# Substitutions in a minibinder against an amidase

The target is N-acetylmuramoyl-L-alanine amidase from Rhodobacterales.

Target sequence: MAPSGYRHPDAIWRASPNINDRRHGGGPDMVIVHHTAMASAEAALDRLCDTDPPEGLPPVSCHYLISETGGLWQMVDEKDRAWHAGLGAWGDVKEVNSRSVGIELANTACHPYPEPQMAVLEDLLSGILSRWSIPPERVIGHSDMAPHRKSDPGARFDWRRLAWRGLAIWPEAGTHEGEDEAGFAANLERIGYRAPEVADAQALLLWAFRLRFRPWAAEERGALDAEDCRIAADIARRYPAKNGGSAAG

Starting minibinder sequence: MEEVYKKVKEKFGRDDVEVKLYPVPSYNETWLIVKKGGRTLAIDLNEFPLHFLFAAIEEVEKMVKEFLESQ

The predicted pose of the binder on its target:
């Protein structure tokens, strides 16, 4: 089915020309959460709508931006492809822009995300997930799909809060399982992570995983431990990635 | 960031390959710019996990090498 357009009635519309058609010919089935690393929502909006940035820098865009005070802008219709994800992968998806809705949180990531910003995000996500039938396990951070080059939304983003509303996922409490490096790697692949072709790829994946599921441990340089393995096994069991949307799984 | 720039410039800088570090303060961005023959590669350094510096350098060098070898 060709995707239907959507303009959020409560968002300030600021059109970005940095768009095209989604390459798979359908609607989004993922959401990518970003942070701008900028103090000003206005500066972020200018960048996301700039068609000719200096020095040959690439134009970029995103569907939505949410300020720290809860202001909401929409720059790209949900049916259209925004240019926000860059090179990366999640599960079998390599062209993430075409499969996703991008949300920029105007935040420096030097402090927690304020209540007005998170409240607007929750309401926005609820609508997006309902409109496109996107399951909560397909709401991910930029760092999840591009761990070698991205760190957003970072360790201060409250994934647990989103999970309480069914808008993201969070591990269950459980019993300790033994350490298993090979099993951990297999579970991360089942969840959707893909190893970049770089030195320390396994350390990068562990770091990205911890940003998402163990943020209190993300700044540690500690080796894989049993708690990492338990969490990865829990998430992989409950929320395995589908092979290109196949239900035969 | 400067360590990534220095490594790339040392390895790939030459008469026909420009390597520069380009800050964009208005957007709170810092880019590594590599130019050859009218083509430009721009890499956003703000988003690299700098506590994995050797991995960051390796990935950037791979990107630059692929750019220089492509048409």
């Amino acid at each position: 089915m060709a995707p239907s357009g959507y303009r959020h009635p409560d968002a300030i519309w600021r059109a970005s020309p940095n768009i095209n058609d989604r390459r798979h010919g359908g609607g989004p089935d993922m959401v990518i959460v970003h942070h701008t690393a900028m103090a000003s929502a206005e500066a972020a909006l200018d960048r996301l709508c700039d068609t000719d940035p200096p020095e040959g820098l690439p134009p970029v865009s995103c569907h939505y931006l949410i300020s720290e005070t809860g202001g909401l802008w929409q720059m790209v219709d949900e049916k259209d492809r925004a240019w926000h994800a860059g090179l990366g992968a999640w599960g079998d998806v390599k062209e993430v822009n075409s499969r996703s809705v991008g949300i920029e949180l105007a935040n420096t990531a030097c402090h927690p995300y304020p209540e007005p910003q998170m409240a607007v995000l929750e309401d926005l996500l609820s609508g997006i997930l309902s409109r496109w039938s996107i399951p909560p396990e397909r709401v991910i951070g930029h760092s999840d799909m591009a761990p070698h080059r991205k760190s957003d939304p970072g360790a201060r983003f409250d994934w647990r809060r989103l999970a309480w509303r069914g808008l993201a996922i969070w591990p269950e409490a459980g019993t300790h399982e033994g350490e298993d490096e090979a099993g951990f790697a297999a579970n991360l692949e089942r969840i959707g992570y893909r190893a970049p072709e770089v030195a320390d790829a396994q350390a990068l994946l562990l770091w990205a995983f911890r940003l998402r599921f163990r943020p209190w441990a993300a700044e540690e340089r500690g080796a894989l431990d049993a708690e990492d393995c338990r969490i990865a096994a829990d998430i992989a069991r409950r929320y395995p990635a589908k092979n290109g949307g196949s239900a035969a799984g | 960031m400067e360590e990534v720039y220095k490594k790339v410039k040392e390895k790939f800088g030459r008469d026909d390959v420009e390597v520069k570090l380009y800050p964009v303060p208005s957007y709170n961005e810092t880019w590594l710019i590599v130019k050859k023959g009218g083509r430009t590669l721009a890499i956003d350094l703000n988003e690299f996990p700098l506590h994995f510096l050797f991995a960051a350098i390796e990935e950037v060098e791979k990107m630059v090498k692929e750019f220089l070898e492509s048409q």

All structures and binding changes described here are computed predictions, not measurements.

## 1. E47R

With the starting design as the baseline, E47R lowers predicted affinity for the target. The binder's loop residue E47 lies against target K150, forming both a salt bridge and a hydrogen bond between the backbones. Arginine would put a positive charge beside that lysine, which probably outweighs any benefit near the target's acidic D152. The variant cannot be placed reliably on the target, so the starting sequence remains the working design.

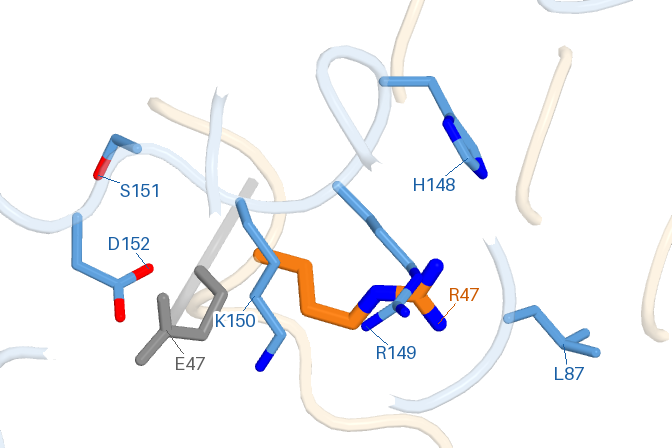
E47R laid onto the earlier design's pose, with the old side chain gray, the new one orange, and target residues including K150, S151 and D152 blue. Dashes in these pictures mark polar contacts in a single prediction; the text follows the consensus of the predictions, so the two can differ.

## 2. A55L

The predicted effect of A55L on affinity is detrimental. A55, in the binder's second helix, only grazes target A199, D200 and L204. Such light contact does not guarantee spare room, and leucine may reach too far to fit. The variant has no dependable bound structure to confirm this, and alanine stays.

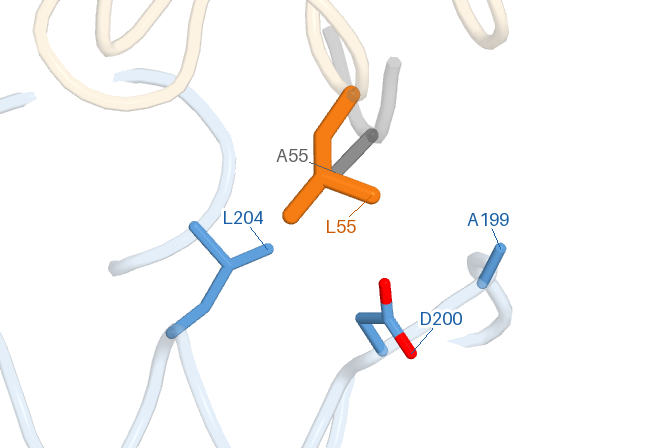
A55L beside target A199, D200 and L204.

## 3. F48M

With F48M in place, the binder is expected to bind about as before. The loop phenylalanine rests against target R149, whereas methionine only brushes H148 and R149. Elsewhere, binder P49 gains contact with target L204, while binder Y27 and A42 lose their packing on target M38 and L57, respectively. These shifts may offset one another in this background. The substitution is not taken up.

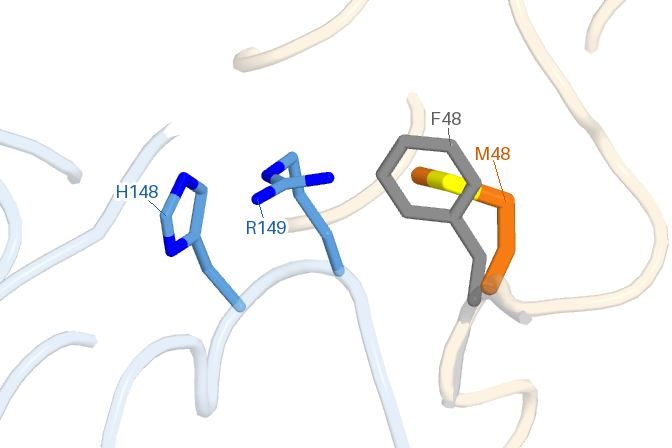
F48M with target H148 and R149.

## 4. F52A

Relative to the working design, F52A reduces predicted affinity. F52 extends from a binder loop onto a hydrophobic patch formed by the target's helical residues A203, L204 and W207. Alanine's methyl group cannot cover the same surface, which likely explains why no convincing complex emerges. F52 is kept.

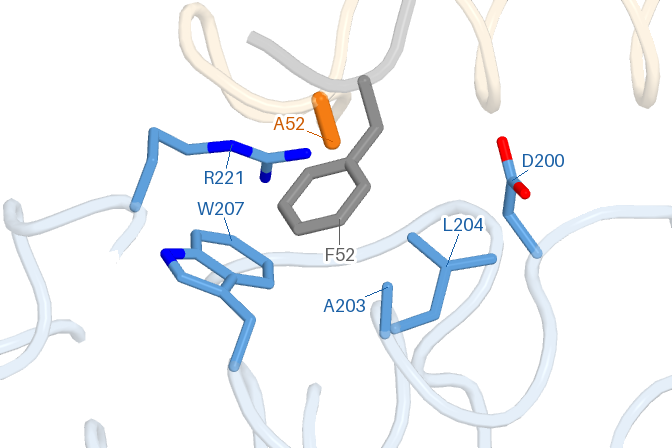
F52A facing target A203, L204 and W207.

## 5. S26K

The modelled effect of S26K on affinity is beneficial. Serine at this binder loop position makes only glancing contact with target A43. Lysine is longer and positively charged, and it reaches D46 on the target helix to form a salt bridge. That pairing appears to more than repay the loss of a hydrogen bond between binder Y27 and target D50. S26K joins the working design.

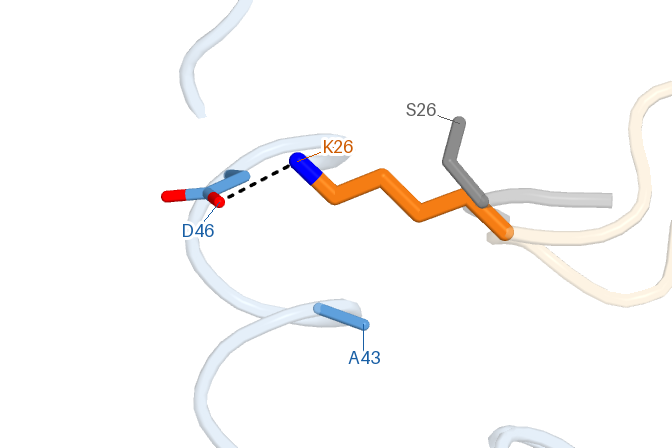
S26K near target A43 and D46.

## 6. H51N

Carrying H51N, the binder is predicted to hold the target much as it did. In the working design, loop residue H51 leans on target R221; the smaller asparagine gives this up and just skims W207. Binder E47 also regains its salt bridge with target K150. The histidine contact seems dispensable, but replacing it brings no advantage, so H51 stays.

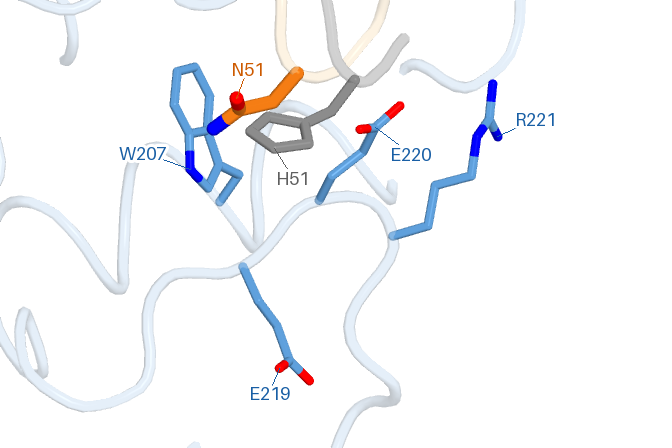
H51N among target W207, E219, E220 and R221.

## 7. D44Q

Against the working design, D44Q raises predicted affinity. D44, on the binder's third strand, forms a salt bridge with target K150, while the neutral glutamine hardly meets that lysine. Meanwhile, binder E47 gains a salt bridge to K150, and binder H51 gains a hydrogen bond to target R221.

Removing one acid may free the lysine to pair with the other. However, that same bridge appears with H51N without benefit, so the contacts explain the gain only in part. D44Q is carried forward.

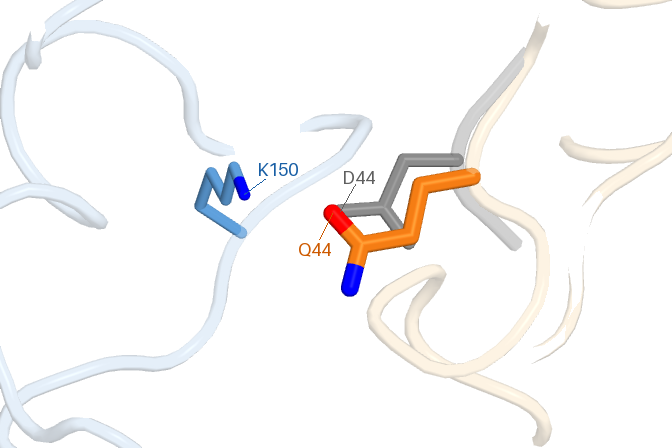
D44Q next to target K150.

## 8. A55V

No real effect on affinity is expected from A55V. Binder A55 now sits against target V198, and valine keeps that contact while also reaching L204. Binder E47 is no longer close to the like charge of target D152, but binder H51 loses its hydrogen bond to target R221. Together with the earlier leucine result, this suggests room for a compact side chain and little more. The working design keeps alanine.

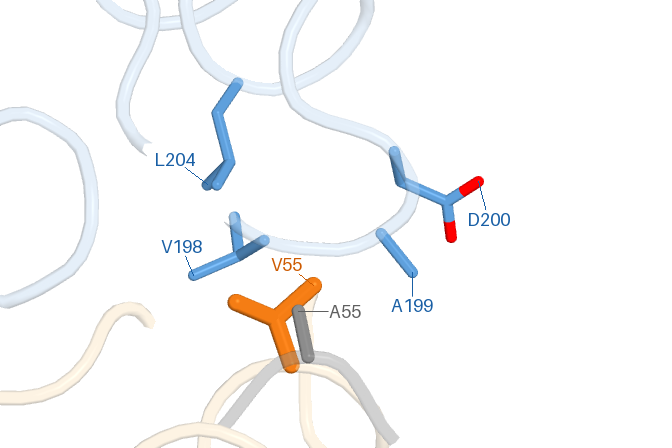
A55V with target V198, A199, D200 and L204.

## 9. H51W

With H51W, computed binding is about the same. Tryptophan's broad ring lies against both W207 and R221 of the target, but the histidine's hydrogen bond to R221 disappears. Binder E47 gains a salt bridge with target R149 and moves clear of D152, while binder P49 loses contact with target L204. The larger ring seems to trade one set of interactions for another, and it is not retained.

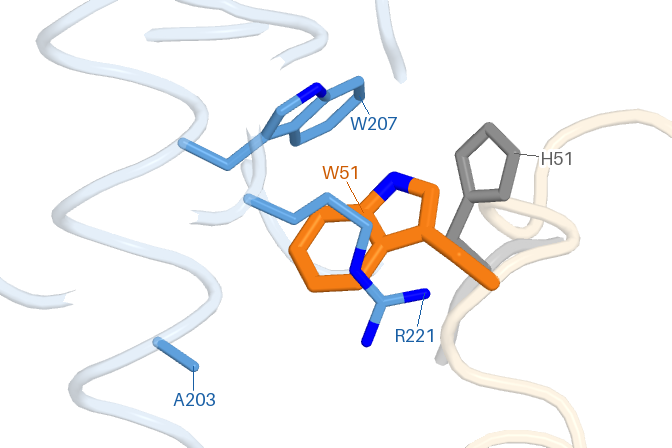
H51W alongside target A203, W207 and R221.

## 10. E29I

Compared with the working design, E29I sharply lowers predicted affinity. E29, on the binder's second strand, forms a salt bridge with target R47. Isoleucine has no charge to offer the arginine and only grazes target M38. Binder A42 regains contact with target L57, and binder H51 loses its hydrogen bond to target R221. The missing charge pair is the likeliest cause of the drop, and E29 stays.

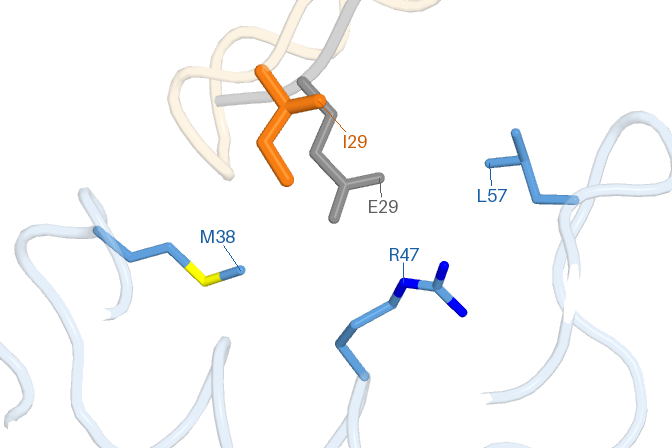
E29I near target M38, R47 and L57.

## 11. F48M

On a working design that now includes K26 and Q44, the predicted effect of F48M is beneficial. Methionine preserves the packing that phenylalanine makes on target R149, and its backbone forms a hydrogen bond with the backbone of that arginine. Binder A42 picks up target L57, although binder H51 gives up its hydrogen bond to target R221.

The flexible side chain may let the loop settle closer to the target. Since the same substitution is neutral in the starting design, its value appears to depend on the surrounding sequence. This time F48M is adopted.

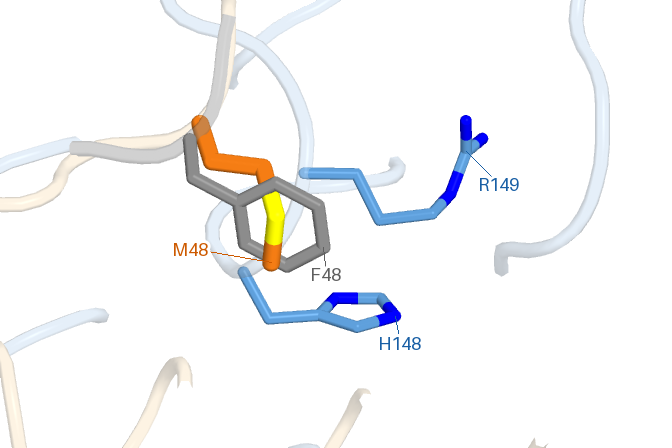
F48M beside target H148 and R149.

## 12. F52N

Once F52N is introduced, the binder is predicted to bind more loosely. The small, polar asparagine leaves the target's A203, L204 and W207 patch and barely reaches D200. The disturbance also spreads: binder M48 loses its packing and backbone hydrogen bond with target R149, and binder Q44 loses the hydrogen bond it now makes to target K150. As with alanine, the result suggests that a large hydrophobic group anchors this loop. F52 remains.

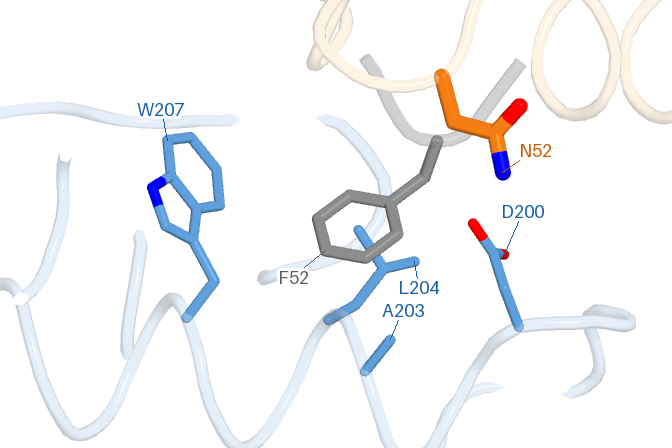
F52N facing target D200, A203, L204 and W207.

## 13. E58S

E58S keeps predicted affinity at the level of the working design. From the binder's second helix, glutamate touches target V198 and hydrogen-bonds to the backbone of A199. Serine does both and also nestles against A199, so the length and charge of glutamate seem unnecessary. With nothing gained overall, E58 is left in place.

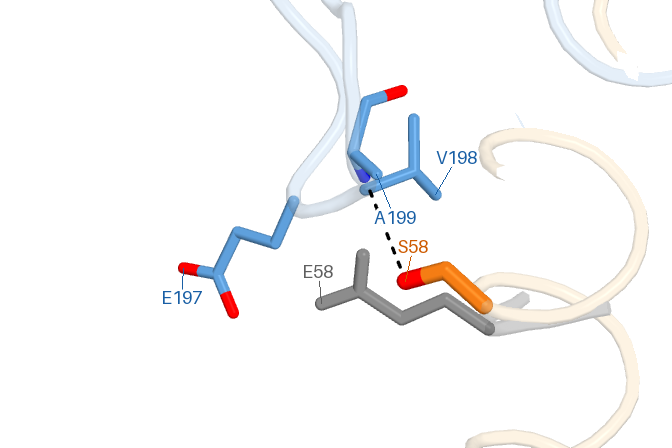
E58S with target E197, V198 and A199.

## 14. M48R

Little change in affinity is expected from M48R. Arginine still lies along target R149 despite their like charges, perhaps because its long aliphatic stem can stand in for methionine. The backbone hydrogen bond to R149 is lost, as is the bond from binder Q44 to target K150, while binder E59 gains one to target H148. The working design keeps M48.

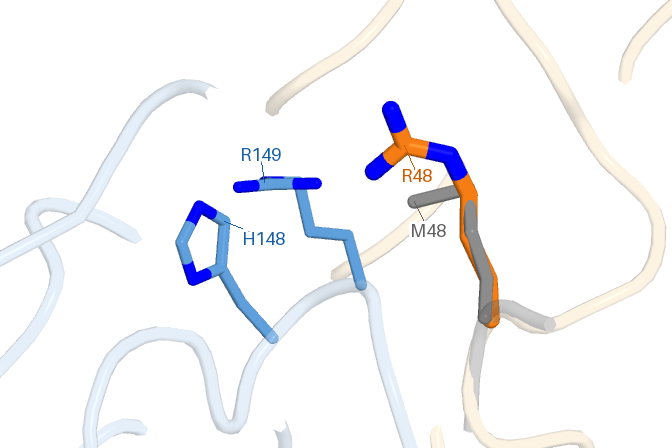
M48R next to target H148 and R149.

## 15. E59Y

With E59Y, the binder is predicted to bind more tightly. Glutamate on the binder's second helix rests against target H148 and V198 without forming a salt bridge. Tyrosine keeps both contacts and extends to R149. An aromatic ring offers a broad face to histidine and arginine side chains, which plausibly suits this site better than a carboxylate. E59Y enters the working design.

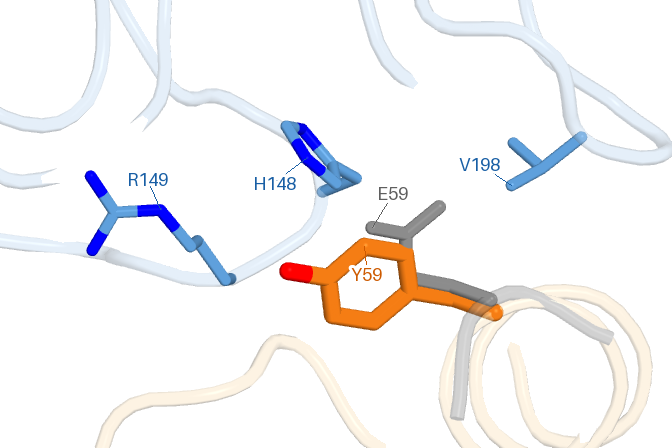
E59Y among target H148, R149 and V198.

## 16. E29W

Taking the working design as the baseline, E29W lowers modelled affinity. Tryptophan spreads over target M38, R47 and L57 but cannot replace the salt bridge to R47. Its bulk also seems to displace its neighbors: binder K26 loses its salt bridge with target D46, and binder Y22 and Y27 lose contact with target P54 and R47, respectively. Both hydrophobic replacements thus point to the value of the negative charge, and E29 is retained.

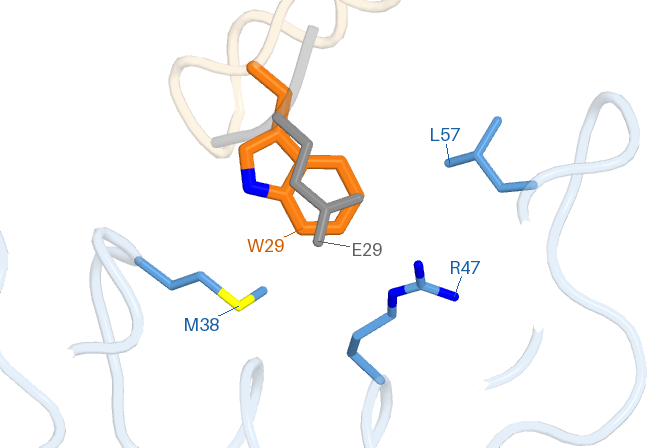
E29W with target M38, R47 and L57.

## 17. P49S

The predicted effect of P49S is strongly detrimental. This binder proline sits where target loop residues H148 and R149 meet helical L204 and W207, while serine makes no lasting contact. Binder Q44 also loses its hydrogen bond to target K150, and binder E47 loses those to target H35 and the S151 backbone. Proline probably both fills this nook and stiffens the loop so that its neighbors line up. It stays.

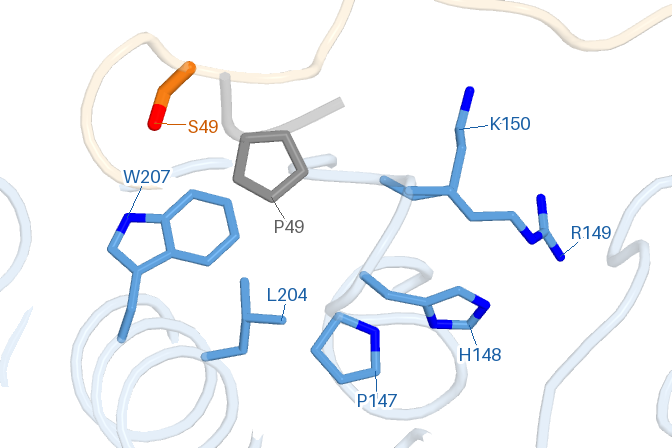
P49S surrounded by target H148, R149, L204 and W207.

## What the predictions favor

The best design combines S26K, D44Q, F48M and E59Y. It is predicted to bind far better than the start, and its interface is modelled with confidence.

Final sequence: MEEVYKKVKEKFGRDDVEVKLYPVPKYNETWLIVKKGGRTLAIQLNEMPLHFLFAAIEYVEKMVKEFLESQ

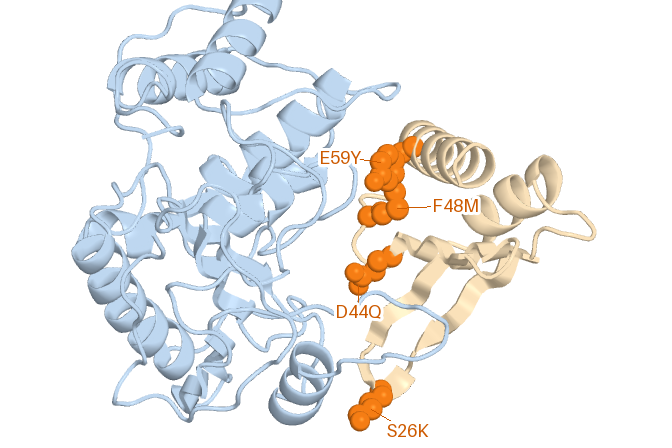
The final complex, with the target pale blue, the binder pale orange and the side chains that differ from the start shown as orange spheres.

The predictions favor a binder loop with a rigid proline at 49 and a large hydrophobic ring at 52, covering the target surface around L204 and W207. Beside them, tyrosine at 59 and, in the right background, methionine at 48 suit the area around target R149. Near target K150, the preferred combination is glutamate at binder position 47 and neutral glutamine at 44.

Along the target helix bearing D46 and R47, the predictions favor complementary charges on the binder: lysine at 26 and glutamate at 29. Binder Y22 and W31 cover target L57, and binder K20 and K35 pair with target E55, though no variant tests these positions.

Binder positions 51 and 58 tolerate the replacements tried, and 55 accepts alanine or valine. The changes to avoid are leucine at 55, arginine at 47, a small or polar residue at 52, a hydrophobic residue in place of the acid at 29, and loss of the proline at 49.